The target is a DUF6455 domain-containing protein from Ruegeria conchae: MPQLGRIMPHFHLVQRMARAIGADVVAAHRNGRLEQQDWAQMIHACRGCEWAHACTDWLHKNENVEKAPVACPNRAMFAAIKVGSNG

The starting binder is a nanobody, numbered sequentially rather than by an antibody scheme: QVQLVESGGGLVQAGGSLRLSCAASGITLSNSYVAWYRQDPGKQRALVARINGYGFTGYDDSVKGRFTISRDNAKNTVHLQMNSLKPEDTAVYYCNAIDADYNEEYWGQGTQVTVSS

The target site includes a polar stretch around Glu35, Asp38 and Gln41, a largely hydrophobic helix from Arg75 to Val83, and a loop around Lys67. All structures and binding changes here come from computation, not experiment. Substitutions are always in the binder, and three-letter names denote target residues unless marked as the binder's.

## Round 1

Asparagine 31 grazes Ala76, tyrosine 54 rests on Ala45 and Pro73, and asparagine 103 contacts Ala79 and hydrogen-bonds to Glu66's backbone. What if they become tryptophan, tryptophan and aspartate, respectively?

The variant ranks worse than the start, which remains the current lead. It has no reliable pose, so contacts cannot explain why.

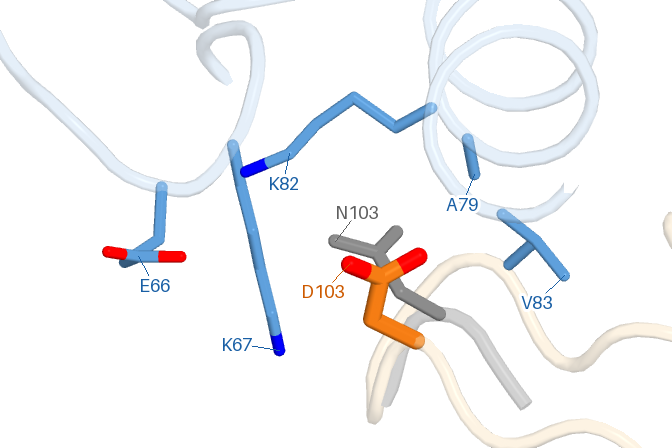
Asparagine 103 to aspartate near Glu66 and Ala79, with the old side chain gray, the new orange and the target blue. Throughout, dashed lines are the polar contacts of just the one model drawn; only those that persist from model to model count as bonds in the text.

## Round 2

Isoleucine 98 in CDR3 lies against Ala79, Ala80 and Val83. How does isoleucine 98 to phenylalanine fare alongside asparagine 31 to serine and tyrosine 54 to serine?

It scores below the current lead. Its placement is uncertain, though a ring might crowd the helix.

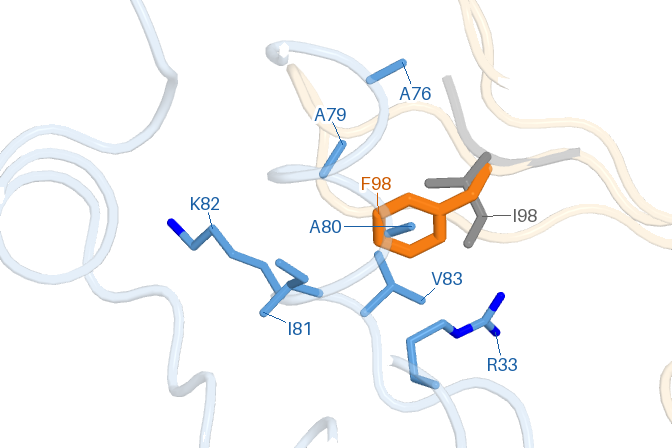
Isoleucine 98 to phenylalanine, overlaid on the earlier pose near Ala79, Ala80 and Val83.

## Round 3

In CDR2, phenylalanine 56 contacts Gln41, His44 and Ala45, while tyrosine 59 brushes Gln37. What follows from phenylalanine 56 to serine and tyrosine 59 to phenylalanine?

The pair is predicted to boost binding and is kept. The serine hydrogen-bonds to Gln41, and the new phenylalanine grazes Glu35. Binder Tyr33 gains contact with Arg33 and binder Arg50 with Glu35, while binder Tyr54 leaves Pro73. This resettling may matter more than either side chain's own contacts.

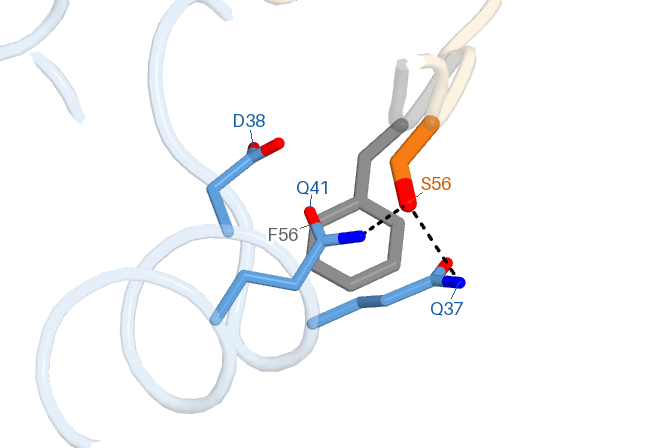
Phenylalanine 56 to serine near Asp38 and Gln41, with the old binder overlaid on the new pose.

## Round 4

Arginine 50 forms salt bridges with Glu35 and Asp38, serine 56 bonds to Gln41, and isoleucine 98 meets the helix. What about arginine 50 to tyrosine, serine 56 to aspartate and isoleucine 98 to valine?

This ranks far worse, with no dependable pose. Removing a positive charge and adding a negative one probably suits the acidic patch poorly.

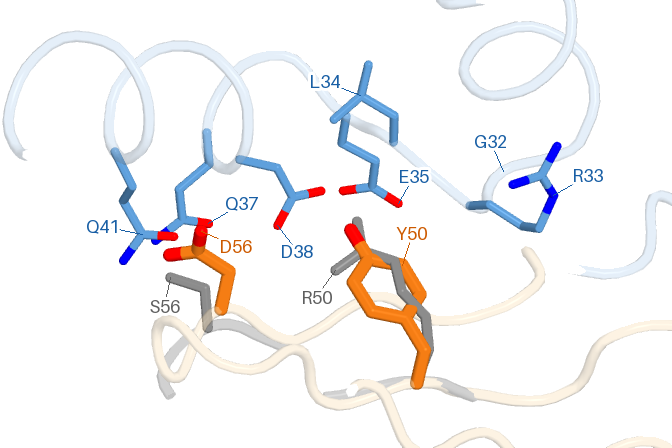
Arginine 50 to tyrosine and serine 56 to aspartate, overlaid on the earlier pose near Glu35, Asp38 and Gln41.

## Round 5

Tyrosine 54 now touches Gln41 and Ala45 and hydrogen-bonds to Asn74; glycine 58 skims Glu35. How do tyrosine 54 to leucine, glycine 58 to histidine and isoleucine 98 to phenylalanine fare?

They bring a large predicted loss. Without a trustworthy pose, the cause stays open.

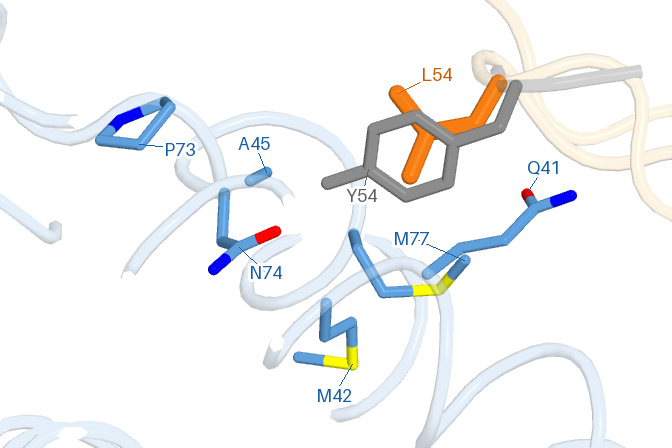
Tyrosine 54 to leucine near Gln41, Ala45 and Asn74.

## Round 6

Serine 56 hydrogen-bonds to Gln41. What does serine 56 to leucine do alone?

The ranking is about level, and serine stays. Leucine leans on Gln41 and Gln37, while binder Asn52 loses its bond to Gln41. Packing may offset the lost hydrogen bonding.

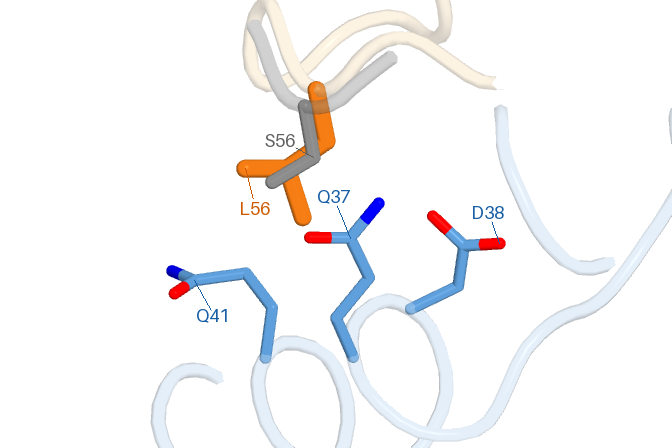
Serine 56 to leucine near Gln37 and Gln41.

## Round 7

Glycine 53 has no lasting contact, tyrosine 54 bonds to Asn74, and serine 56 to Gln41. What happens with glycine 53 to proline, tyrosine 54 to phenylalanine and serine 56 to asparagine?

The trio is computed to be favorable and joins the current lead. Proline sits against Ala76 and Met77, phenylalanine meets Gln41, Met42 and Met77, and asparagine hydrogen-bonds to Asp38 and Gln41. Covering the methionines with nonpolar groups plausibly helps, though no substitution is isolated.

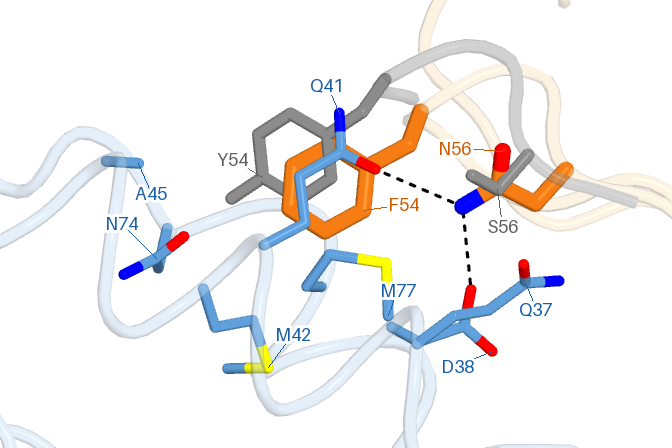
Tyrosine 54 to phenylalanine and serine 56 to asparagine near Asp38, Gln41, Met42 and Met77.

## Round 8

Arginine 50 pairs with Glu35 and Asp38 and bonds to Gly32's backbone; proline 53 covers Ala76 and Met77. What about arginine 50 to lysine with proline 53 to leucine?

The design scores far below the current lead and cannot be reliably placed. Charge alone may not replace arginine's branched hydrogen-bonding group, or the loop may not accommodate leucine.

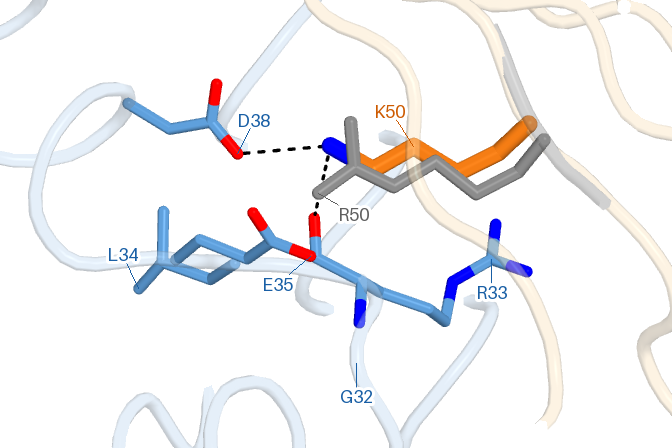
Arginine 50 to lysine near Gly32, Glu35 and Asp38.

## Round 9

Proline 53 and phenylalanine 54 share Met77, while asparagine 56 bonds to Asp38 and Gln41. What comes of proline 53 to glycine, phenylalanine 54 to tyrosine and asparagine 56 to phenylalanine?

Restoring these starting residues is predicted to diminish binding sharply. The pose moves: glycine only skims Ala76, tyrosine returns to Ala45 and Pro73, and phenylalanine meets Gln41 and His44. Losing this loop's methionine packing and hydrogen bonds to Asp38 is a likely cause.

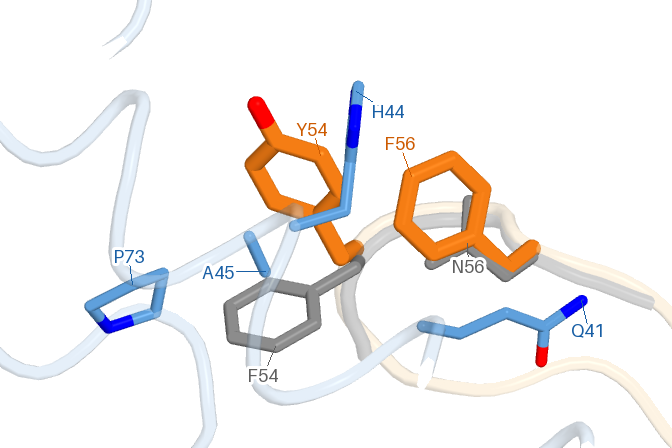
Phenylalanine 54 to tyrosine and asparagine 56 to phenylalanine near Gln41, His44, Ala45 and Pro73, with the old binder overlaid on the new pose.

## Round 10

Asparagine 31 in CDR1 lightly touches Arg75 and Ala76. How does asparagine 31 to glycine fare?

It ranks better and is carried forward. Glycine merely grazes Ala76, so contacts do not explain the result.

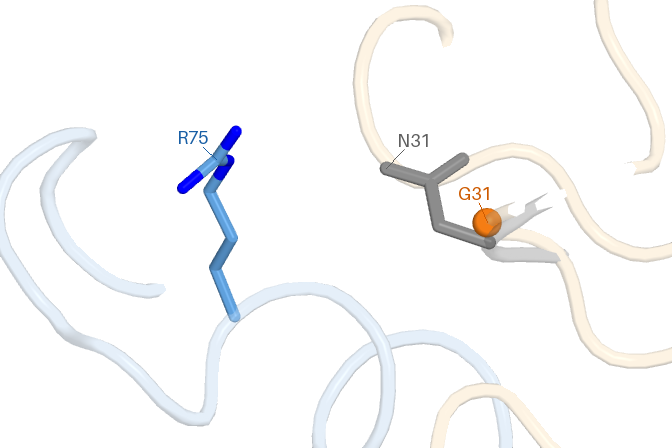
Asparagine 31 to glycine near Arg75.

## Round 11

Proline 53 and phenylalanine 54 cover Met77, and alanine 100 rests on Arg75 and Ala76. What about proline 53 to leucine, phenylalanine 54 to asparagine and alanine 100 to valine?

The combination is computed to be strongly unfavorable. No reliable pose emerges, but a small polar side chain may cover the methionines poorly.

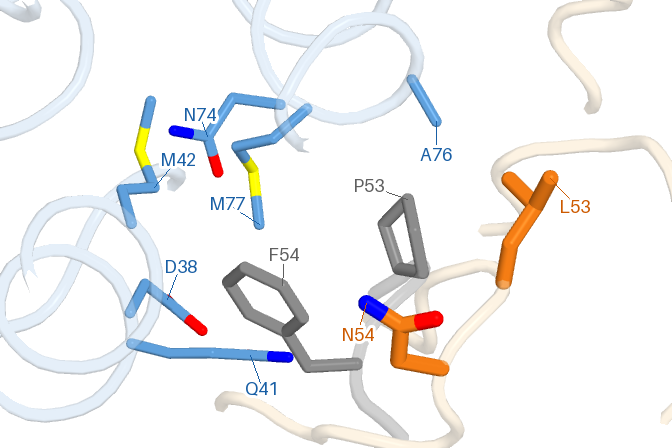
Phenylalanine 54 to asparagine and proline 53 to leucine near Met42, Ala76 and Met77.

## Round 12

Glycine 58 skims Glu35, alanine 100 meets Arg75 and Ala76, and asparagine 103 contacts Lys67 and Glu66's backbone. What follows from glycine 58 to histidine, alanine 100 to valine and asparagine 103 to tyrosine?

There is a predicted gain, and all are kept. Histidine touches Gly32 and hydrogen-bonds to Glu35. Valine rests on Ala76, its backbone bonding to Arg75. Tyrosine lies among Lys67, Arg75, Phe78, Ala79, Lys82 and Val83, hydrogen-bonding to the backbones of Ala68 and Arg75. Its ring and hydroxyl seem well matched to the space between loop and helix.

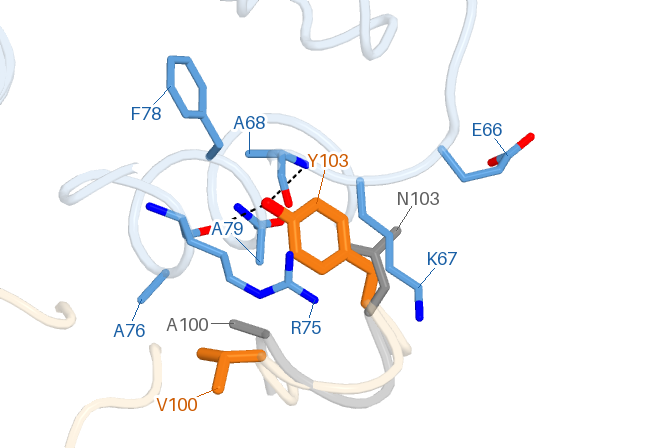
Asparagine 103 to tyrosine and alanine 100 to valine near Lys67, Ala68, Arg75 and Phe78.

## Round 13

Phenylalanine 54 contacts Asp38, Gln41, Met42 and Met77; isoleucine 98 contacts Ala79, Ala80, Val83 and Gly84. How do phenylalanine 54 to histidine and isoleucine 98 to aspartate fare?

They rank far worse, and the pose is unresolved. Burying polar or charged groups against nonpolar surfaces is probably costly.

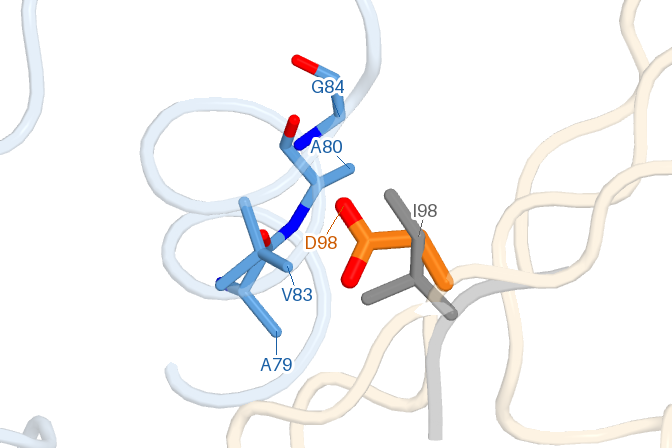
Isoleucine 98 to aspartate, overlaid on the earlier pose near Ala79, Ala80 and Val83.

## Round 14

Isoleucine 98 reaches from Ala79 to Gly84. What does isoleucine 98 to proline do alone?

A large predicted loss follows. Proline keeps Ala79 and Val83 but not Ala80 or Gly84, and binder Tyr37 and Glu105 lose hydrogen bonds to Ser85's backbone. Shorter reach and a constrained backbone may both contribute.

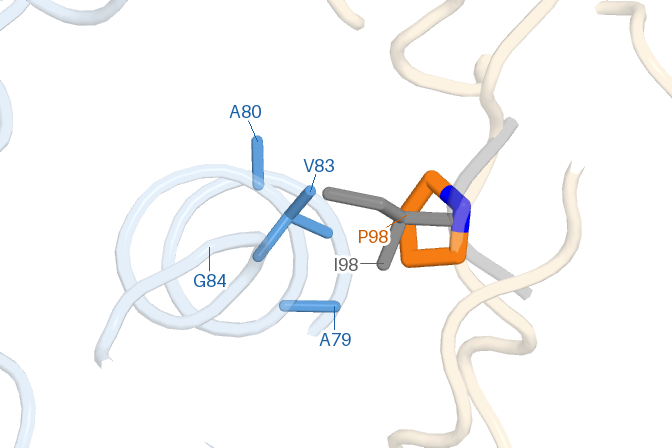
Isoleucine 98 to proline near Ala79, Ala80, Val83 and Gly84.

## Round 15

Histidine 58 touches Gly32 and hydrogen-bonds to Glu35. What happens with histidine 58 to glycine?

Predicted binding is essentially unchanged, and histidine stays. Glycine scarcely reaches Glu35, so those contacts appear dispensable. The gain in round 12 probably came from position 100, 103 or both.

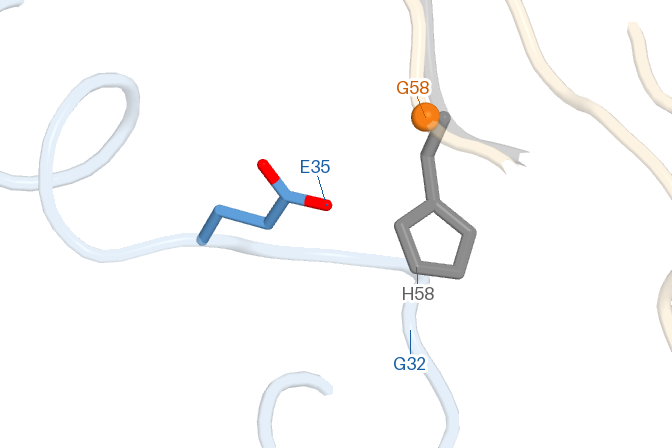
Histidine 58 to glycine near Gly32 and Glu35.

## Round 16

Isoleucine 98 lines the helix, and tyrosine 103 bridges it to the Lys67 loop. What about isoleucine 98 to valine with tyrosine 103 to asparagine?

The pair scores below the current lead. Valine loses Gly84, while asparagine reaches only Lys67, Ala79 and Glu66's backbone. Reduced packing is the likely cost, though neither substitution is isolated.

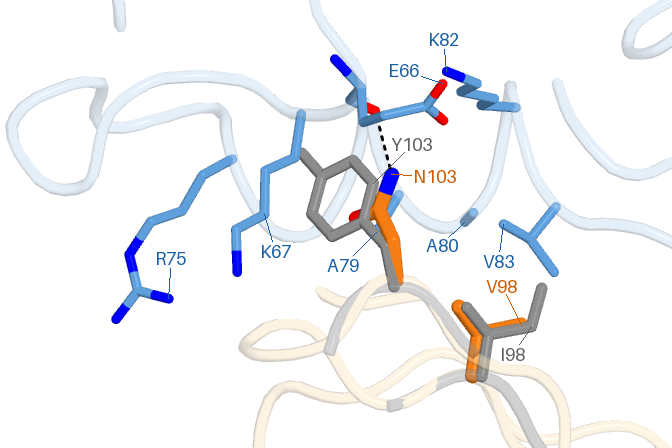
Tyrosine 103 to asparagine and isoleucine 98 to valine near Lys67, Ala79 and Val83.

## Round 17

Phenylalanine 54 covers the methionines, aspartate 99 brushes Ala79, and glutamate 105 bonds to Ser85's backbone. What comes of phenylalanine 54 to leucine, aspartate 99 to isoleucine and glutamate 105 to glutamine?

Together they are computed to be unfavorable. Leucine loses Met42, isoleucine finds no stable partner, and glutamine keeps Ser85 while adding Val83. Binder Val100 and Tyr103 release Arg75, which pairs with binder Asp101 instead. Thinner methionine coverage or this rearrangement could be responsible.

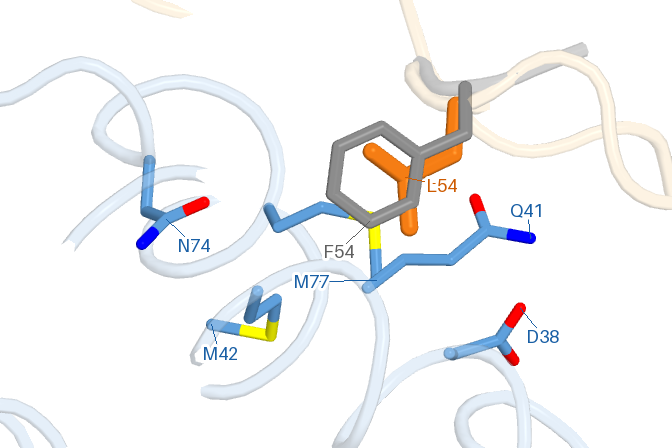
Phenylalanine 54 to leucine near Gln41, Met42 and Met77.

## What the predictions favor

The best design comes from round 12 and ranks far better than the start: QVQLVESGGGLVQAGGSLRLSCAASGITLSGSYVAWYRQDPGKQRALVARINPFGNTHFDDSVKGRFTISRDNAKNTVHLQMNSLKPEDTAVYYCNAIDVDYYEEYWGQGTQVTVSS

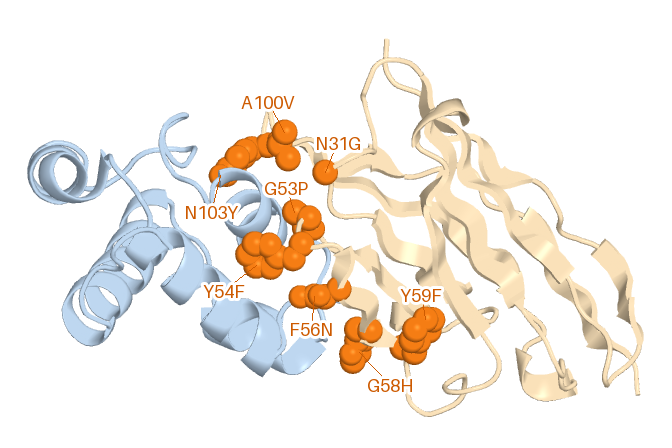
The final complex, with the target pale blue, the binder pale orange and side chains that differ from the start as orange spheres.

The predictions favor nonpolar coverage of the helix and methionines: binder Ile98 against Ala79, Ala80 and Val83, binder Pro53 on Ala76 and Met77, and binder Phe54 over Met42 and Met77. Binder Tyr103 adds an aromatic ring and hydrogen bonds between loop and helix. On the polar side, they favor binder Arg50 facing Glu35 and Asp38, with binder Asn56 bonding to Asp38 and Gln41. Most of these preferences are inferred from combined substitutions. In single substitutions, glycine ranks better than asparagine at binder position 31 and about level with histidine at 58.

The predictions argue against combinations that remove arginine 50, put leucine at 53 or make position 54 smaller or more polar. Every variant replacing isoleucine 98 also ranks worse, although only proline is tested alone.